# A helical minibinder against a tetratricopeptide repeat protein

The starting design was an 83-residue minibinder that laid its second helix across the helices of a tetratricopeptide repeat protein from an Armatimonadota bacterium, with its third helix and a loop contributing further contacts.

Target sequence: MSILMKCSVGGDVMADAQQWLEEGMELFKQGRYEECIERMYWVLQKDAQHYTAWFYVGAAYAQMHDYENAAHAFFKAAEIQPDSYRAHYNLGAAYEALGSYMEAEMEYEQALQLNPEYENAKKGLMRLRQLHRETYRKSPWDQPQQPQV

Starting binder sequence: DDEIEKFLKKLAKEAEAQRSGAGLKTPQEEKLRFYAHRYERLRARLKNLKNSPASKKRKRFLRRKYKRAARSLIKKVRKLLAQ

Predicted structure:
């Protein structure tokens, strides 16, 4: 059966959520991120709890430097599959890009709790802890004349 | 701030109750629900810090950081609602 015959026979099947998912994934590989997001939202209209669709929406927005929408999509993915250390890591990375450093740390910690060997989360957490260490040292609470209120 | 905090707590509770049954919501509703969940997670961390075995100095530092993050979310919510 030719590729053209599959498309022809699948006229009704071309609205199939699985086909939209595969198209979206291919568009992502091509760097066509806006089109990827469109396809994934067609999938999500049929299944609002579709982990892979939400994950690709997040990844596509991240590639476009739209980290607010990336964070939201990765949050949806982590909500659907709470044991996904990759979803937690990518959510943390989106928060870090937004300057939401405490929330980024929380997600990197979760990713490491789920997979202690995940190097990307280790590096992210180390980076944020270095930042906190510098902030802690410069805190007014380290000065004898200005006690904590 | 108290009014927004009460709103976010209520929204997070409602969102948790409706999690499995709802289809896609409007972009503004989804963003508000997202902020509500983030606020509740920070509030839970702040609450758990009270019972932490960490030193007083470390608790003060972390409490300040969590409160700052929560206030940042409240500002984002206020801005979104003003649109």
């Amino acid at each position: 059966m030719s590729i053209l015959m599959k498309c022809s026979v699948g006229g009704d099947v071309m609205a199939d959520a699985q086909q939209w998912l595969e198209e979206g994934m291919e568009l992502f590989k091509q760097g066509r991120y806006e089109e990827c997001i469109e396809r994934m939202y067609w999938v999500l209209q049929k299944d609002a709890q579709h982990y892979t669709a939400w994950f690709y929406v997040g990844a596509a927005y991240a590639q476009m430097h739209d980290y607010e929408n990336a964070a939201h999509a990765f949050f949806k993915a982590a909500e659907i599959q709470p044991d996904s250390y990759r979803a937690h890591y990518n959510l943390g990375a989106a928060y870090e890009a937004l300057g939401s450093y405490m929330e980024a740390e929380m997600e990197y910690e979760q990713a490491l709790q789920l997979n202690p060997e995940y190097e990307n989360a280790k590096k992210g957490l180390m980076r944020l802890r270095q930042l906190h260490r510098e902030t802690y040292r410069k805190s007014p609470w380290d000065q004898p004349q200005q006690p904590q209120v | 701030d108290d009014e927004i905090e009460k709103f976010l707590k209520k929204l997070a509770k409602e969102a948790e109750a409706q999690r499995s049954g709802a289809g896609l919501k409007t972009p503004q509703e989804e963003k508000l629900r997202f902020y509500a969940h983030r606020y509740e997670r920070l509030r839970a961390r702040l609450k758990n810090l009270k019972n932490s075995p960490a030193s007083k100095k470390r608790k003060r530092f972390l409490r300040r950081k969590y409160k700052r993050a929560a206030r940042s979310l409240i500002k984002k919510v206020r801005k979104l609602l003003a649109q």

On the binder's helix 2, Phe34 sat against target Ala71, His72, Phe75 and Tyr95. Around it, binder Glu30, Arg38, Arg41 and Arg45 formed salt bridges with target Lys76, Glu103, Glu107 and Glu109, respectively. From helix 3, Lys65 and Tyr66 leaned on target Met102, while the loop residue Leu24 reached target Leu44 and Trp54.

All structures and changes in binding described here were computed, and none was measured experimentally. Each step mutated the reference, meaning the best design up to that point, and was judged against it.

## The middle of helix 2 and positions on helix 3

Step 1 was Phe34→Asp, replacing the ring that lay against target Ala71, His72, Phe75 and Tyr95. It was predicted to be severely deleterious and was dropped. The binder could no longer be placed reliably, probably because a short, charged side chain covers little of this largely aromatic patch and is costly to remove from water.

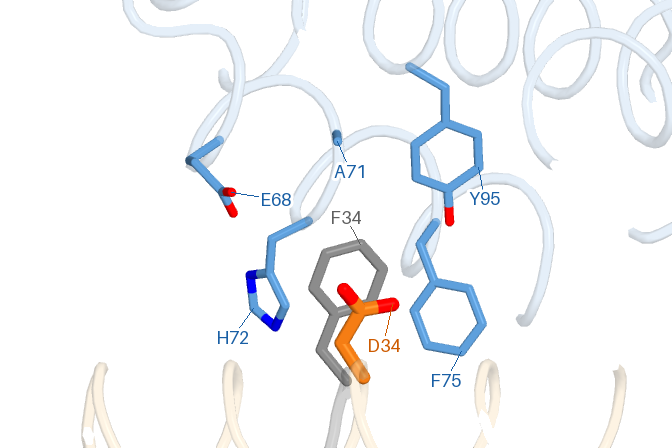
Phe34→Asp laid onto the earlier pose, with the old side chain in gray, the new one in orange, and target Glu68, Ala71, His72, Phe75 and Tyr95 in blue. Throughout, dashed lines are the polar contacts of just the one model drawn; the text counts only contacts that most of the models share.

Step 2 combined His37→Lys + Ser72→Lys. The histidine had rested on target Phe75, and the serine, on helix 3, had no consistent partner. The pair was predicted to be beneficial and became the reference. Lys37 kept the Phe75 contact and added a salt bridge to target Glu79, whereas Lys72 only grazed target Gly99. Nearby, binder Arg33 no longer sat close to the like charge of target Lys76, though Phe34 lost its contact with target Tyr95. Lysine plausibly suits position 37 because its methylenes can cover a ring while its tip reaches an acid, but neither mutation was tested alone.

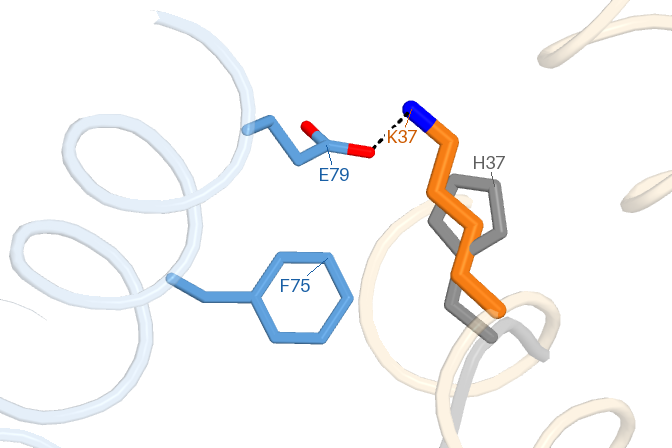
His37→Lys beside target Phe75 and Glu79.

In step 3, Lys56→Glu reversed a helix 3 charge that had no lasting contact with the target. The prediction was neutral, and the reference stood. Glutamate found no partner either, which suggests that charge matters little here.

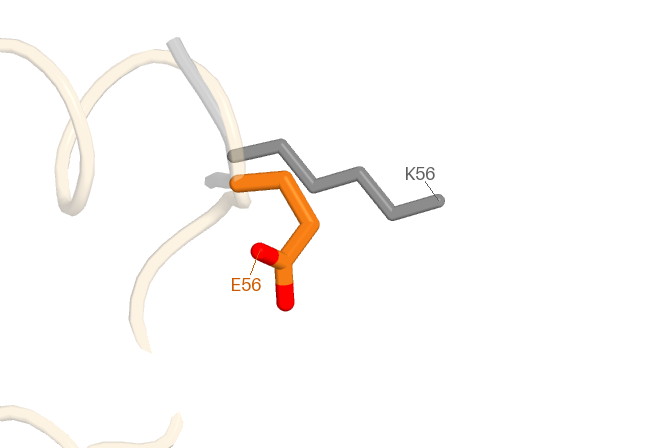
Lys56→Glu, with no target residue near enough to be drawn.

## Helix 2 around target His72

Step 4, Glu30→His, exchanged the acid that paired with target Lys76. This was expected to hurt badly and was not kept. No dependable binding pose emerged. A mostly uncharged imidazole is presumably a poor substitute for a carboxylate facing a lysine.

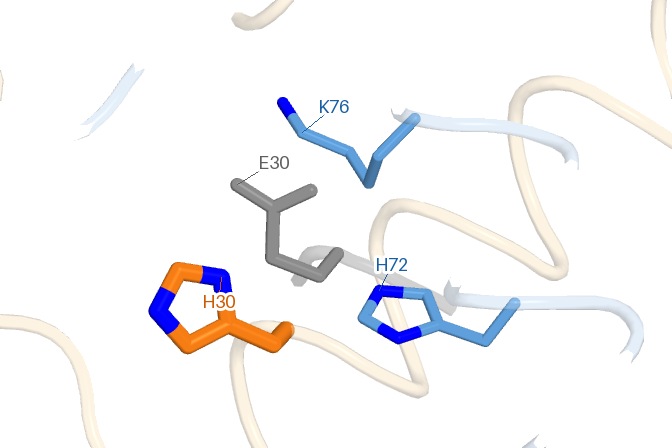
Glu30→His with target His72 and Lys76.

Step 5 was Gly21→Ala + Lys31→Trp. The loop glycine had no regular target contact, and the lysine just brushed target Glu68 and Asn69. Together they were predicted to be tolerated, without a gain, so the reference was unchanged. Ala21 stayed clear of the target, while Trp31 spread over Glu68, Asn69 and His72. That added packing may have been offset elsewhere, since binder Tyr35 lost a hydrogen bond to target Glu68 and binder Leu24 lost touch with target Tyr41.

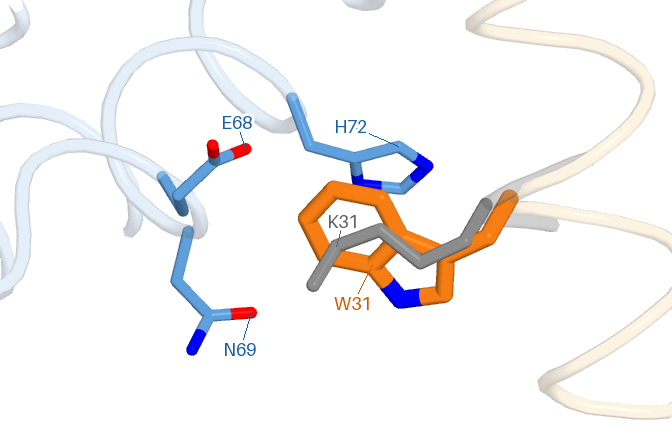
Lys31→Trp with target Glu68, Asn69 and His72.

With Phe34→Ile, step 6 put a branched aliphatic side chain where the ring met target Ala71, His72 and Phe75. The predicted effect was very damaging, and phenylalanine stayed. The variant had no convincing placement on the target. Hydrophobicity alone therefore seemed insufficient, and the reach and flat face of the ring probably mattered.

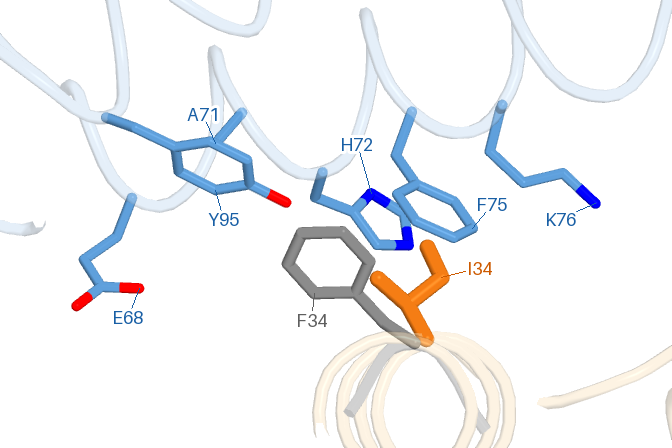
Phe34→Ile among target Glu68, Ala71, His72, Phe75, Lys76 and Tyr95.

Step 7, Phe34→Leu + Phe61→His, changed that same ring along with a helix 3 ring that lay on target Tyr136. The combination was predicted to be strongly deleterious and was discarded, again with no trustworthy pose. The other substitutions at position 34 make leucine the likelier cause, although a contribution from His61 cannot be excluded.

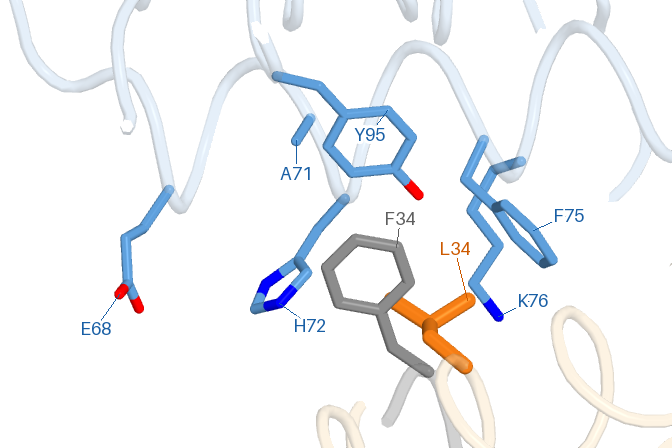
Phe34→Leu among target Glu68, Ala71, His72, Phe75, Lys76 and Tyr95.

## Helix 3 and the surface around target Met102

Step 8 introduced Leu73→Tyr at a residue that only skimmed target Glu103. It was expected to hurt greatly, and leucine was retained. The complex could not be modelled with confidence, which so slight an original contact does not explain. The larger ring may have crowded the interface or disturbed the packing of the binder's own helices.

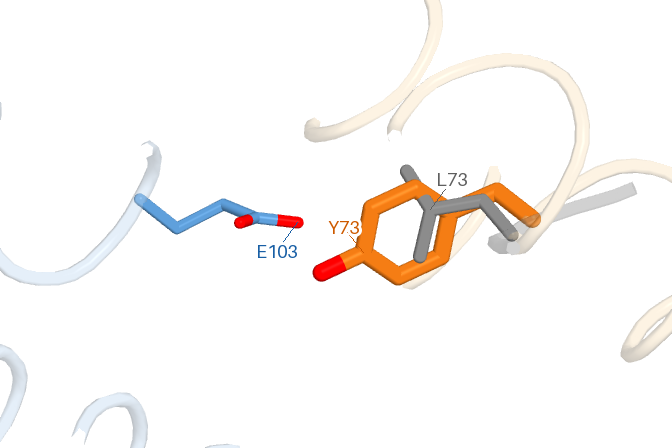
Leu73→Tyr near target Glu103.

Ala70→Gly, in step 9, removed a methyl group that had no stable contact with the target. It was predicted to be neutral and was not adopted. Glycine made no contact either, and any cost to helix stability did not show in the prediction.

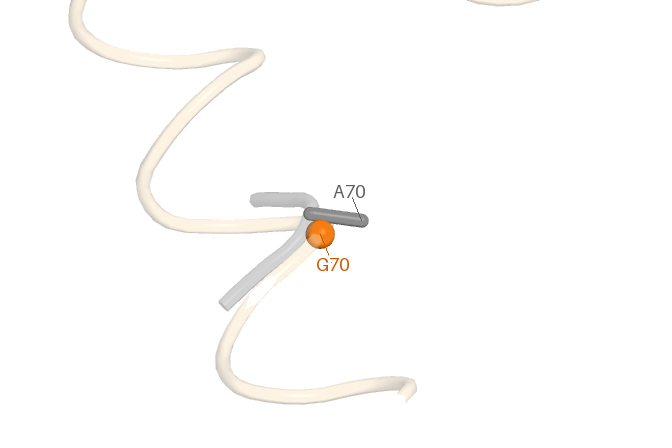
Ala70→Gly, with no target residue close enough to show.

Step 10, Leu80→Ala, shortened a side chain near the binder's C-terminus that did not engage the target. Predicted binding was essentially unchanged, so the reference remained. Alanine likewise stayed out of the interface, the likely reason it was tolerated.

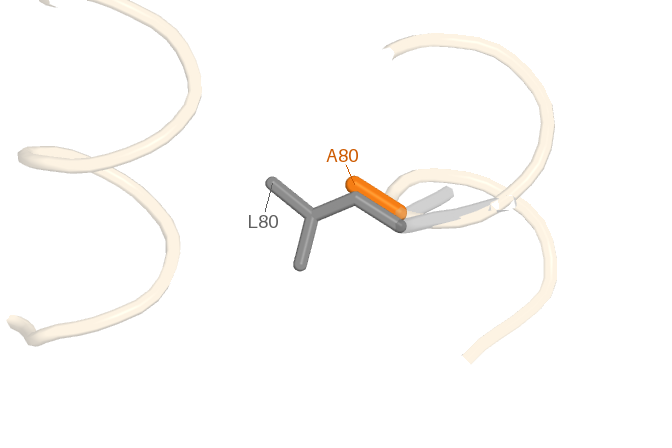
Leu80→Ala, with no target residue within drawing range.

Step 11 paired Arg45→Met + Ala69→Val. The arginine, on helix 2, had lain against target Met106 and bridged to Glu109, and the alanine had lightly touched target Met102. The pair was predicted to be deleterious and was set aside. Met45 contacted both target methionines and Val69 pressed on Met102, but the salt bridge was gone, the binder shifted, and its Leu42 came away from Met106. Either the lost charge or the extra bulk at position 69 could have been responsible.

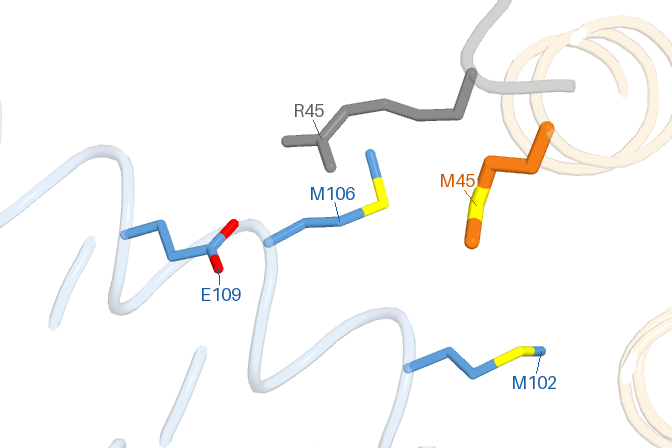
Arg45→Met with target Met102, Met106 and Glu109.

## The edges at target Glu68 and His132

In step 12, Lys76→Arg altered the binder lysine that formed a salt bridge with target Glu68. The exchange was expected neither to help nor to hurt, and lysine stayed. Arginine made only glancing contact with target Glu68, Leu98 and Ser100, so the original bridge probably contributed little.

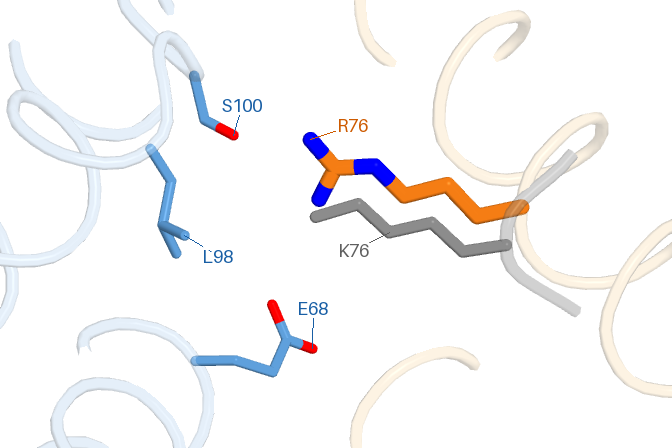
Binder Lys76→Arg with target Glu68, Leu98 and Ser100.

Step 13 was Lys31→Met, at the helix 2 position that brushed target Glu68 and Asn69. It was predicted to be advantageous and was carried forward as the reference. Methionine settled against target Glu68 and His72, although binder Arg45 lost its bridge to target Glu109. A flexible, uncharged chain seemed to fit this surface more closely than lysine, extending the packing beside binder Phe34.

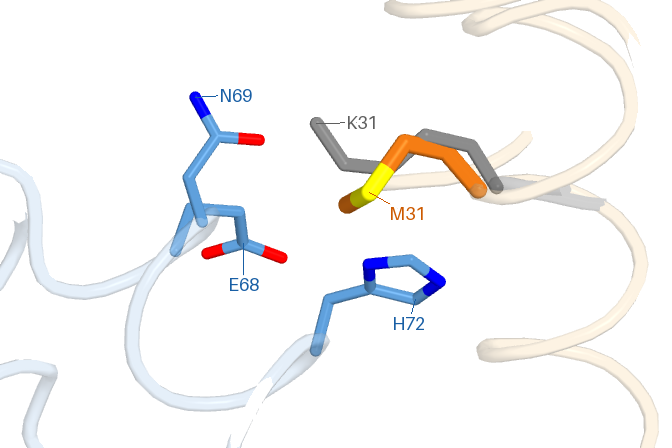
Lys31→Met with target Glu68, Asn69 and His72.

Step 14, Met31→Trp + Arg58→Glu, replaced that methionine on target Glu68 and His72, plus a helix 3 arginine with no consistent partner. This was expected to hurt and was not kept. Trp31 added target Asn69 to its contacts, and Glu58 hydrogen-bonded to target His132 and lay against Tyr136. Binder Lys57 and Phe61 also gained contacts, but Leu24 left target Tyr41 and Tyr35 no longer rested on target Glu68. Similar losses had accompanied tryptophan in step 5, suggesting that its bulk unsettled its surroundings.

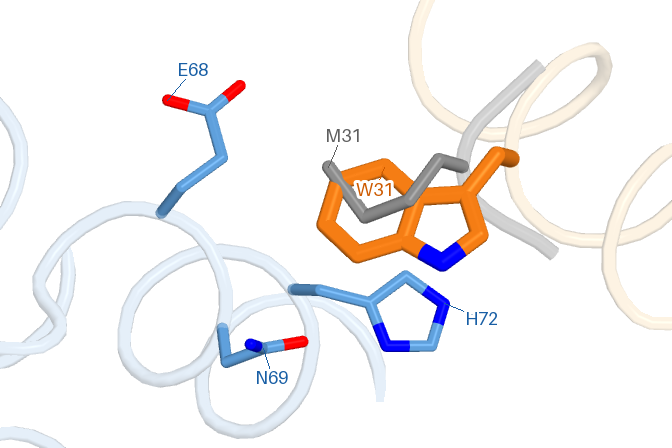
Met31→Trp with target Glu68, Asn69 and His72.

Lys65→Ser, in step 15, trimmed a side chain that ran along target Met102 and hydrogen-bonded to His132. It was predicted to be tolerated but no better, leaving the reference in place. Serine scarcely reached Met102 and lost the hydrogen bond, so those contacts appeared dispensable.

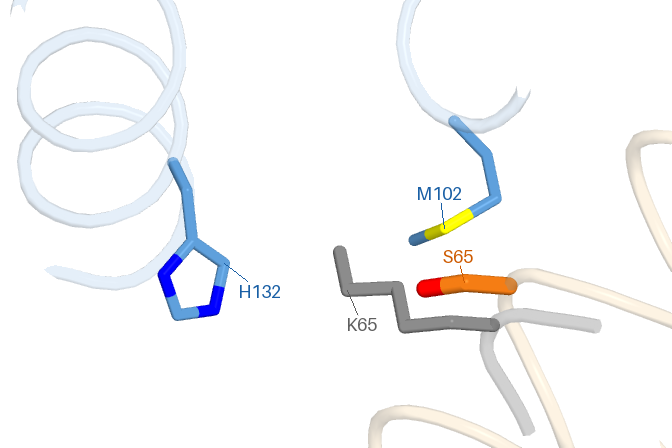
Lys65→Ser with target Met102 and His132.

Step 16 was Met31→Trp + Arg60→Glu. The methionine lay on target Glu68 and His72, while the arginine had no persistent target contact. The variant was predicted to be damaging and was dropped. Trp31 again covered Glu68, Asn69 and His72, and Glu60 found no partner. Binder Arg45 regained its salt bridge, but Leu24 lost target Leu44 and Ala48. Tryptophan was never tested alone, yet all its appearances fit a simple reading: it was about as good as lysine here and poorer than methionine.

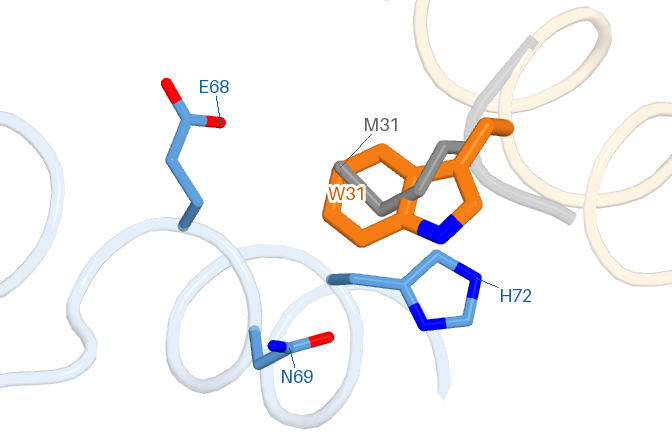
Met31→Trp beside target Glu68, Asn69 and His72.

## The salt bridges along helix 2

Step 17 joined Arg41→Glu + Phe61→Ser. In the reference, the arginine lay on target Phe75 and paired with Glu107, and the phenylalanine touched target His132. The prediction was deleterious, so both original residues stayed. Glu41 contacted target Met106 instead, and Ser61 had no regular partner. Placing an acid near Glu107 was probably unfavorable, though that effect cannot be separated from the loss of the ring at position 61.

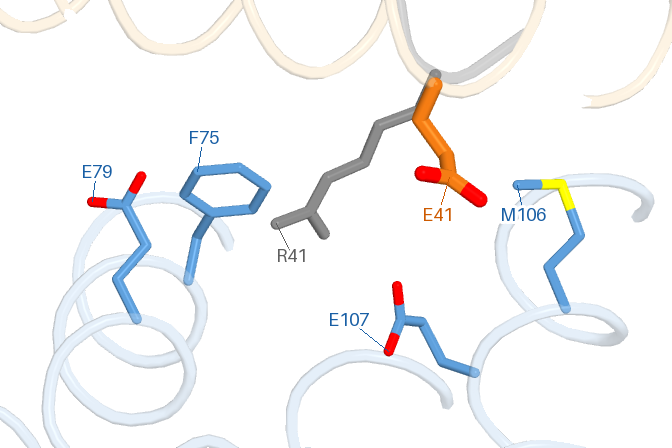
Arg41→Glu with target Phe75, Glu79, Met106 and Glu107.

Step 18, Glu30→Met, replaced a side chain that now lay against target His72, hydrogen-bonded to it and bridged to target Lys76. It was expected to hurt severely and was rejected. As with histidine at this position, no reliable pose was found. Methionine has a similar length to glutamate, which points to the carboxylate as the important feature.

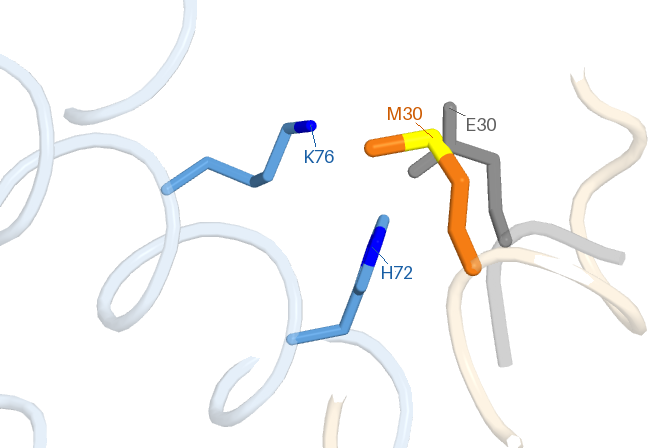
Glu30→Met laid onto the earlier pose, with target His72 and Lys76.

## The interface as a whole

The best design was the one from step 13, carrying Lys31→Met + His37→Lys + Ser72→Lys. It was predicted to bind far better than the starting design, and its interface was modelled with confidence.

Final binder sequence: DDEIEKFLKKLAKEAEAQRSGAGLKTPQEEMLRFYAKRYERLRARLKNLKNSPASKKRKRFLRRKYKRAARKLIKKVRKLLAQ

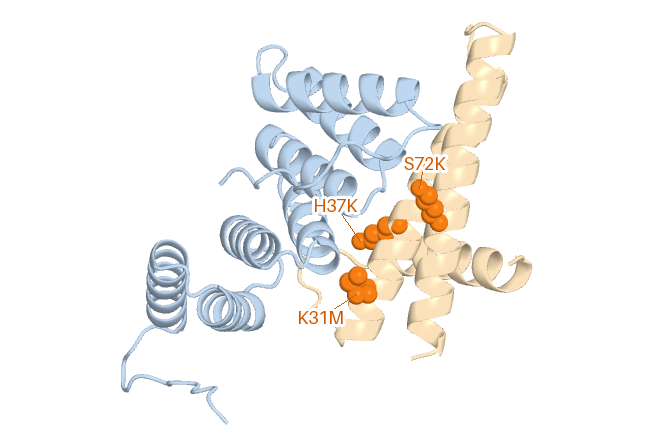
The final complex, with the target in pale blue, the binder in pale orange, and side chains that differ from the start as orange spheres.

The predictions favor a binder anchored through helix 2. Position 34 needs phenylalanine against target Ala71, His72 and Phe75, and position 30 needs glutamate facing target His72 and Lys76. Methionine is preferred at 31, and lysine at 37 suits target Phe75 and Glu79, although its gain came jointly with binder Lys72. Arginines at 38 and 41 complement the target's acidic Glu68, Glu103 and Glu107, and the loop contacts of binder Leu24 appear worth preserving.

Binder positions 56, 65, 70, 76 and 80 each accepted the substitution tried. The predictions argue against aliphatic or acidic residues at 34, loss of the acid at 30, and tyrosine at 73. With less certainty, because the mutations came in pairs, they also disfavor tryptophan in place of Met31, an acid at 41, and methionine at 45 together with valine at 69.